# Antibody Fv variants against an Escherichia coli LprI family protein

The target is a lysozyme inhibitor LprI family protein from Escherichia coli.

Target sequence: RMAFANADSDLSTVWSKLTPAKKKDLLPSQRQWIKTKDAMCGKVSMQGTDAEVKKMVDCQTQMTLSRIAFLRKQ

Starting Fv, numbered sequentially along each chain: VH: EVQLQESGPGLVKPSQSLSLTCTVTGYSITRRYDWNWLRQLPGNKLEWMGYISYDGKINYNPSLKRRISITRDTSKNQFFLQLNSVTTEDTATYYCARLDTLTDDRMDYWGQGTSVTVSS VL: DIQMTQTTSSLSASLGDRVTISCRASQDIDKFLNWYQQKPDGTVKLLIYYTSDLHSGVPSRFSGSGSGTDYSLTISNLDQDDIATYFCQQYDSGPFTFGGGTKLEIK

Every structure and binding outcome described here is computed, not measured.

## CDR-H3 and the surrounding loops

The first variant combines VH Y54H in CDR-H2 with VH T103Q and D104V in CDR-H3. The starting design is not placed reliably on the target, so the original residues have no assignable contacts. Predicted affinity is lower. The variant's placement is also uncertain, leaving no structural explanation.

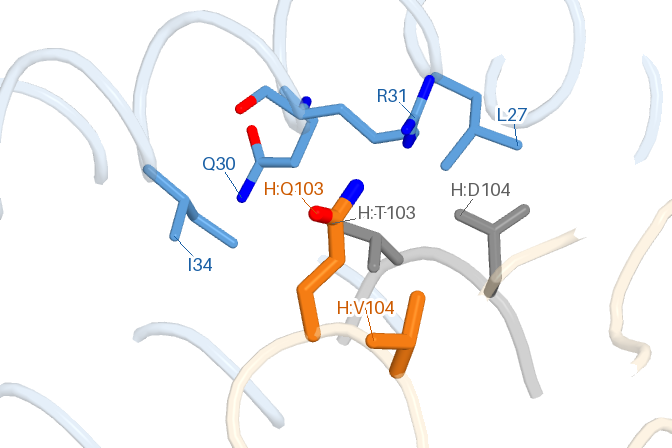
VH T103Q and D104V are shown with target L27, Q30, R31 and I34, with old side chains in gray, new ones in orange and target residues in blue. These views use one predicted model apiece and draw its polar contacts as dashes; the text goes by what most predictions agree on, which may be fewer bonds.

Again from the start, VH T101I in CDR-H3 is paired with VL Y50W in CDR-L2, replacing residues whose partners are unknown. Computed binding goes down. Both substitutions add hydrophobic bulk without establishing a dependable binding mode.

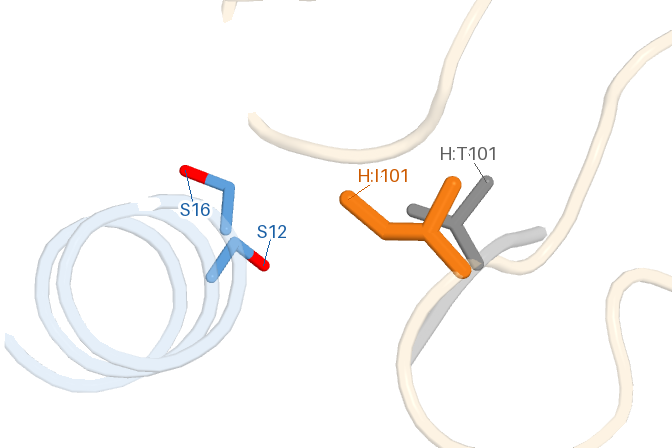
VH T101I is shown with target S12 and S16.

VH T103V exchanges the hydroxyl of a threonine with no defined contacts for a methyl group. This variant scores below the start, and its orientation remains unresolved.

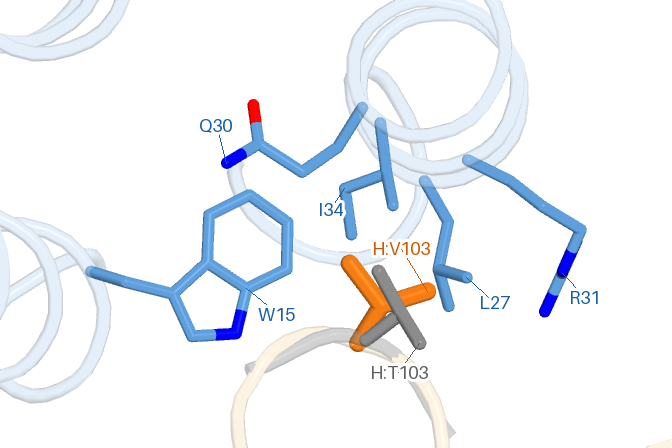
VH T103V is shown with target W15, L27, Q30, R31 and I34.

VH T101R puts a long, positive side chain in place of another threonine without known partners. It is inferior by the score, and no trustworthy arginine contact emerges to explain why.

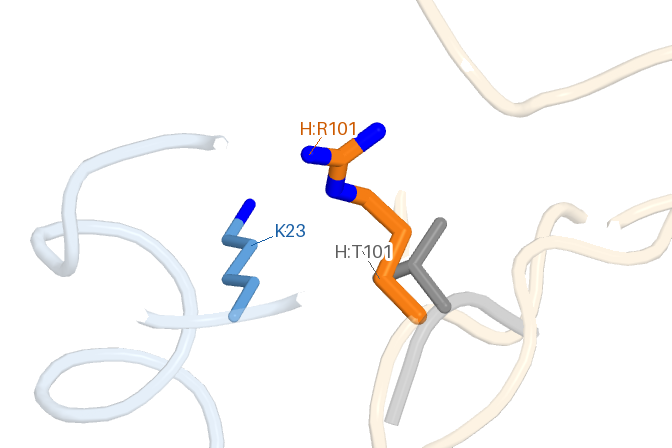
VH T101R is shown with target K23.

VH T103A trims the side chain at 103, whose contacts are still undefined, to a methyl group. Predicted affinity is lower here too, and the model of the complex stays uncertain.

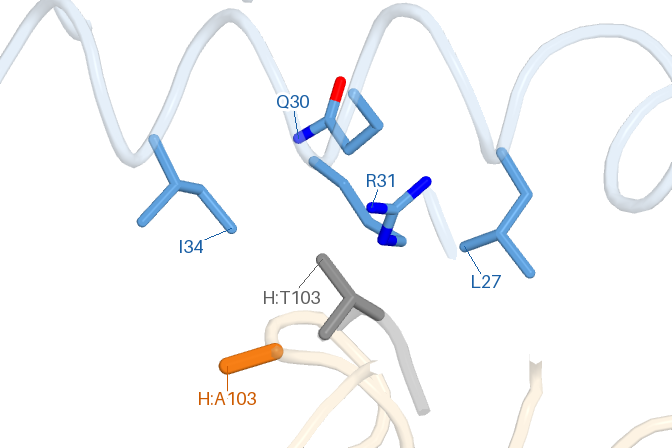
VH T103A is shown with target L27, Q30, R31 and I34.

The next variant joins VH R32N in CDR-H1 to VH L102G and T103N in CDR-H3, none of which has an established partner beforehand. Computed binding goes down. Glycine may loosen the loop, but the docking is too doubtful to support any specific cause.

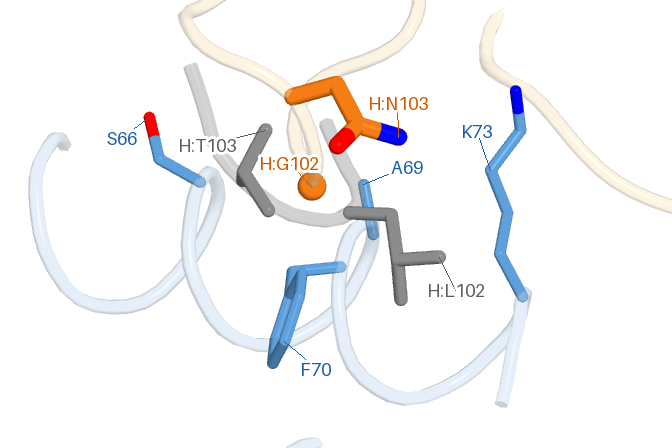
VH L102G and T103N are shown with target S66, A69, F70 and K73, with the old binder overlaid on the new pose.

VH Y27W in CDR-H1 is combined with VH L102I and D104S, again at positions without assignable contacts. The combination scores below the start and finds no convincing site. The starting design remains the best design so far.

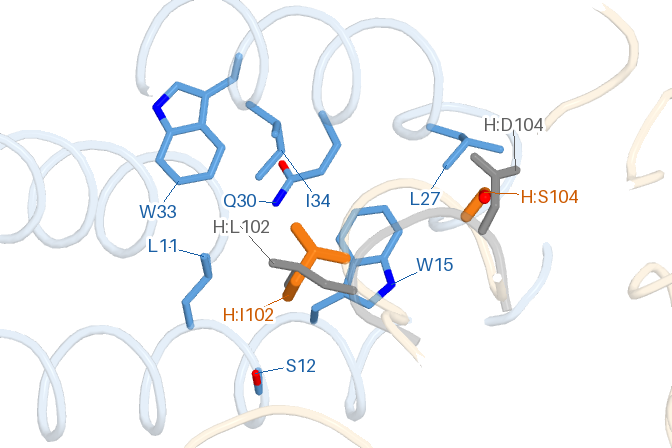
VH L102I and D104S are shown with target residues including L11, W15, Q30 and I34.

Another variant of the start carries VH D34N in CDR-H1, VH L102Q in CDR-H3 and VL F32Y in CDR-L1, all replacing residues of unknown placement. Predicted affinity is higher, and all three are carried forward.

The Fv now adopts a defined position on the target's helices. VH Q102 hydrogen-bonds to the backbone of target D8 and to the D8 and S12 side chains, and lies against L11 and S12. Its own backbone hydrogen-bonds to target Q30. VL Y32 rests against target K24 and L27, whereas VH N34 makes no persistent contact. The glutamine amide, both a donor and an acceptor, plausibly anchors the loop, although this variant cannot separate the three contributions.

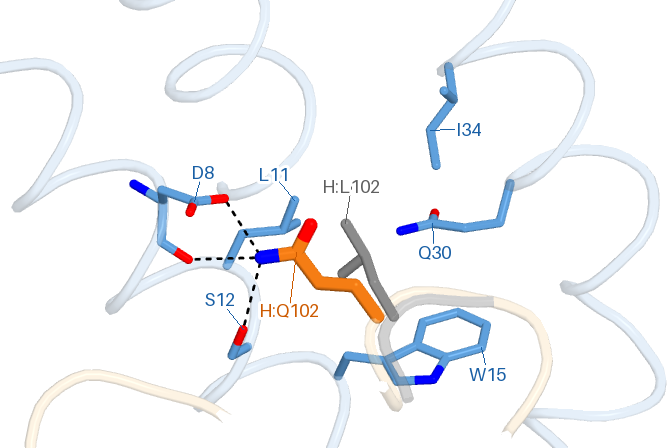
VH L102Q is shown with target D8, L11, S12, W15, Q30 and I34.

## The VH loops around target D8 and S12

VH Q102V replaces the glutamine that links target D8, L11, S12 and Q30. Computed binding goes down sharply, and the Fv loses its defined position. Valine is shorter and has no side-chain hydrogen-bonding groups. Variants with leucine, isoleucine or glycine here also fail to settle, which suggests that this site needs the reach and polarity of glutamine.

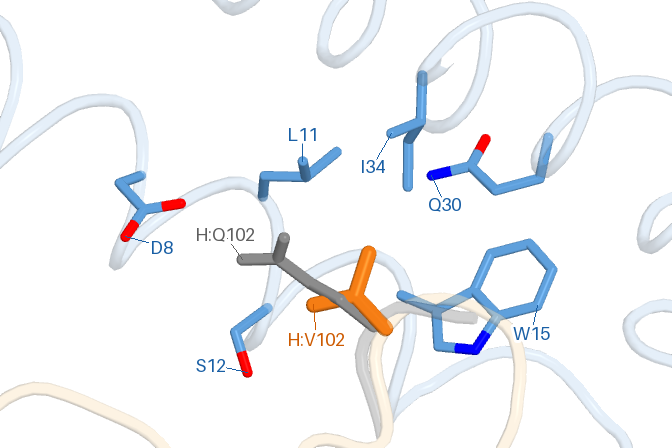
VH Q102V is shown with target D8, L11, S12, W15, Q30 and I34.

VH R32Y replaces an arginine that forms a salt bridge with target D8 and lies against D8 and S12. The variant scores far below the best design so far and can no longer be placed with confidence. Loss of the charge pair is a likely cause, and the rigid ring may also fit poorly.

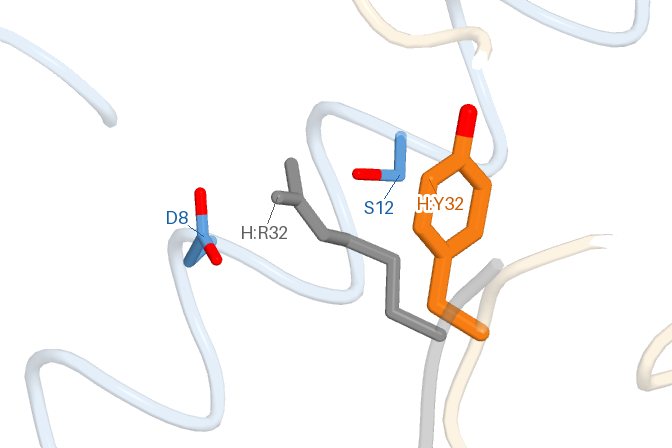
VH R32Y is shown with target D8 and S12.

VH Y54F removes the hydroxyl from a tyrosine that sits against target S12 and T13 and hydrogen-bonds to the side chain and backbone of T13. It is superior by the score and is kept. The phenylalanine retains the packing without the hydrogen bonds, while VH R32 stops touching target S12 and VH T103 stops touching target Q30. The contacts do not account for the gain. One possibility is that the hydroxyl's bonds fail to repay the cost of shedding its water.

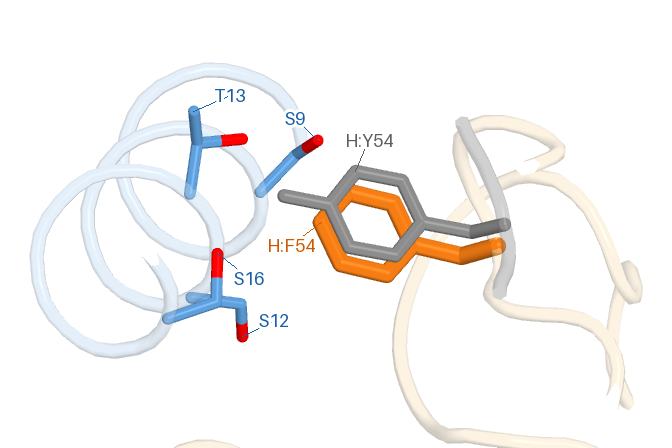
VH Y54F is shown with target S9, S12, T13 and S16.

VH R31I alters a CDR-H1 residue that touches target A5 and hydrogen-bonds through its backbone to target S9. Predicted affinity is essentially unchanged, and the substitution is not adopted at this point. Isoleucine keeps both interactions, although VL D92 loses its backbone hydrogen bond to target K24. The position probably tolerates the exchange because neither interaction needs a charge.

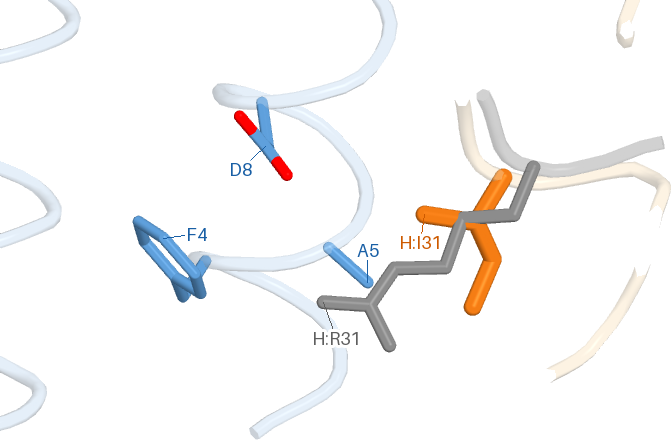
VH R31I is shown with target F4, A5 and D8.

## The base of CDR-H3

VH L99V shortens a residue that has no lasting contact with the target. Computed binding goes up by a large margin, making this the best design so far. Valine does not engage the target either, and VH R31 loses its contact with target A5, so the contacts leave the improvement unexplained. The smaller, β-branched side chain may help CDR-H3 hold a shape suited to the site.

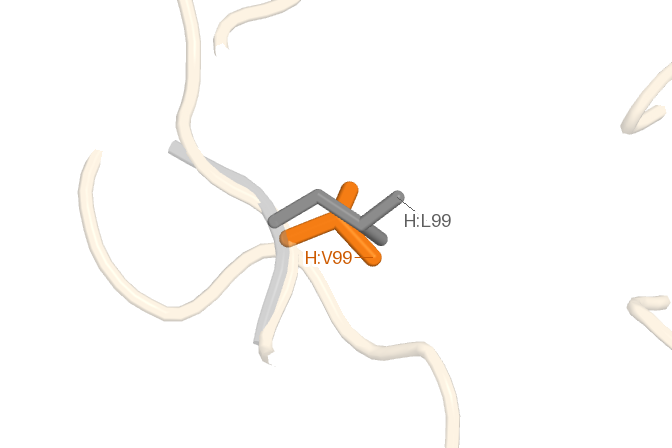
VH L99V is shown, with no target residue close enough to be drawn.

## The flanking VH and VL loops

The reversion VH F54Y is paired with VL Y32E. Beforehand, VH F54 lies along target S12, T13 and S16, and VL Y32 covers target K24 and L27. Predicted affinity is much lower.

VH Y54 regains its hydrogen bonds to target T13 but packs only against S12. VL E32 forms a salt bridge with target K24 and gives up the ring's packing against K24 and L27. Elsewhere, VH R31 touches target A5 again and VL D92 loses its backbone bond to K24. The new polar interactions appear to be poor compensation for lost packing. Tyrosine at VH 54 was already the less favored residue, so the drop cannot be assigned to glutamate alone.

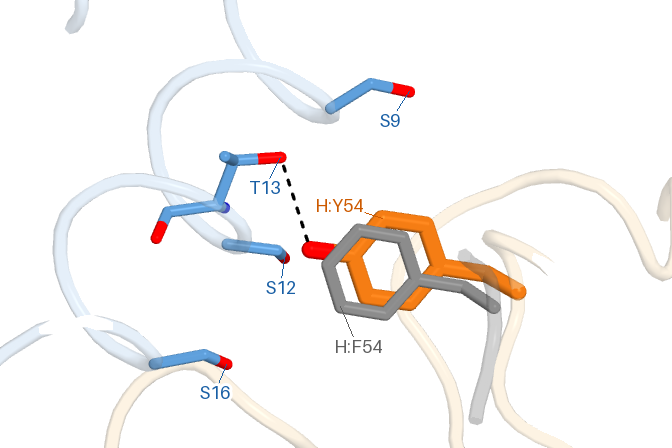
VH F54Y is shown with target S9, S12, T13 and S16.

VH R31I returns, this time with VL Y50F. In the best design so far, VH R31 hydrogen-bonds to target N6 and, through its backbone, to S9, while VL Y50 leans on target R31. The pair scores above that design, and both substitutions are retained.

VH I31 keeps only the backbone bond, and VL F50 preserves the contact with target R31, which evidently needs no hydroxyl. The earlier neutral result for VH R31I points toward VL Y50F as the source of the gain. That comparison predates VH L99V, however, so the attribution is tentative.

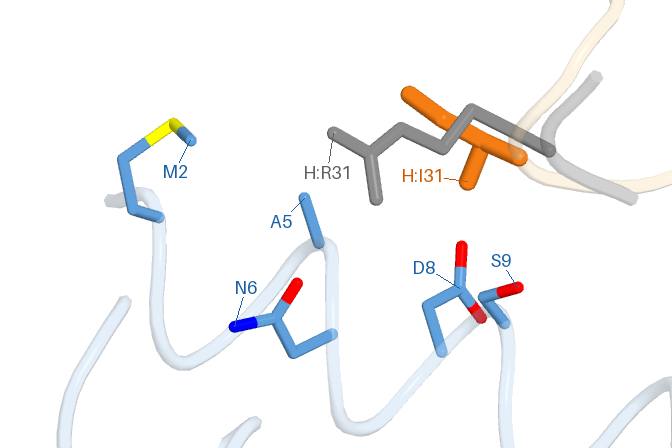
VH R31I is shown with target M2, A5, N6, D8 and S9.

VH Y27G, I31V and R32S shrink three CDR-H1 side chains. VH Y27 only grazes target D8, VH I31 makes the backbone bond to target S9, and VH R32 pairs with target D8 and touches S12. Computed binding goes down. VH G27 has no stable contact, V31 keeps the backbone bond, and S32 hydrogen-bonds to target S12 but loses the salt bridge. That loss is a plausible cause, consistent with VH R32Y, though the other two substitutions may contribute.

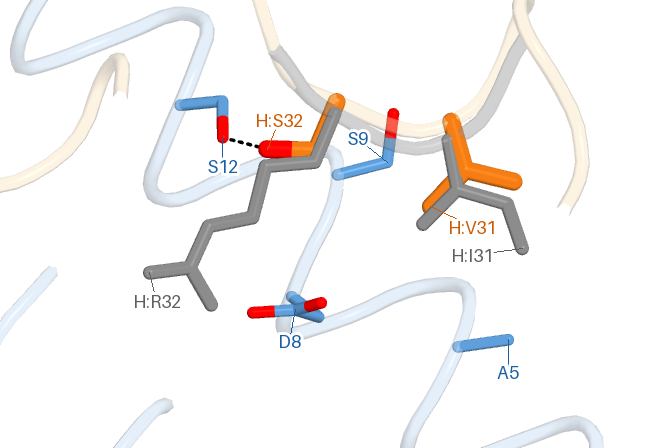
VH I31V and R32S are shown with target A5, D8, S9 and S12.

## The interface as a whole

The best design overall carries VH R31I, D34N, Y54F, L99V and L102Q, with VL F32Y and Y50F. It has a confidently modelled interface and a far higher predicted affinity than the start.

Final Fv: VH: EVQLQESGPGLVKPSQSLSLTCTVTGYSITIRYNWNWLRQLPGNKLEWMGYISFDGKINYNPSLKRRISITRDTSKNQFFLQLNSVTTEDTATYYCARVDTQTDDRMDYWGQGTSVTVSS VL: DIQMTQTTSSLSASLGDRVTISCRASQDIDKYLNWYQQKPDGTVKLLIYFTSDLHSGVPSRFSGSGSGTDYSLTISNLDQDDIATYFCQQYDSGPFTFGGGTKLEIK

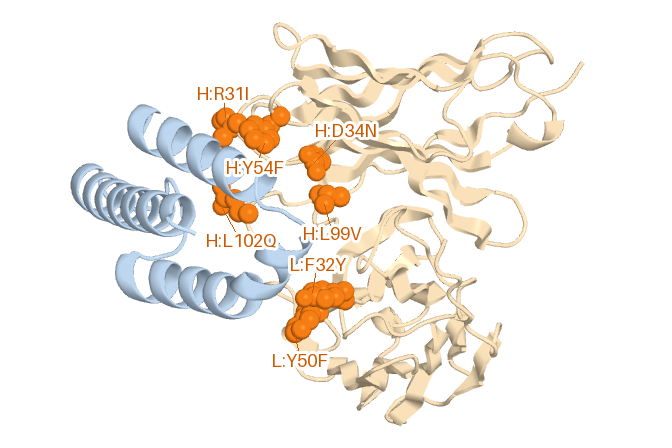
The final complex is shown with the target in pale blue, the binder in pale orange and the side chains that differ from the start as orange spheres.

The predictions favor a polar center directed at target D8 and S12: glutamine at VH 102, which also reaches L11 and Q30, and arginine at VH 32 to pair with D8. Around it they favor aromatic rings, with VH F54 on target S12 and T13, VL Y32 on K24 and L27, and VL F50 on R31. Valine is preferred to leucine at VH 99, away from the target, while VH 31 binds target S9 through its backbone and accepts arginine or isoleucine.

The final model also has VH T101 hydrogen-bonded to target S12, VH T103 against I34, and salt bridges from VH D104 to target R31 and VL D92 to target K24. None of these positions is varied in a well-placed design, so their side-chain requirements remain open.

The predictions argue against a nonpolar residue at VH 102, removing the charge at VH 32, and restoring the hydroxyl at VH 54. Less certainly, they disfavor trading the ring at VL 32 for an acid, even one that gains a salt bridge.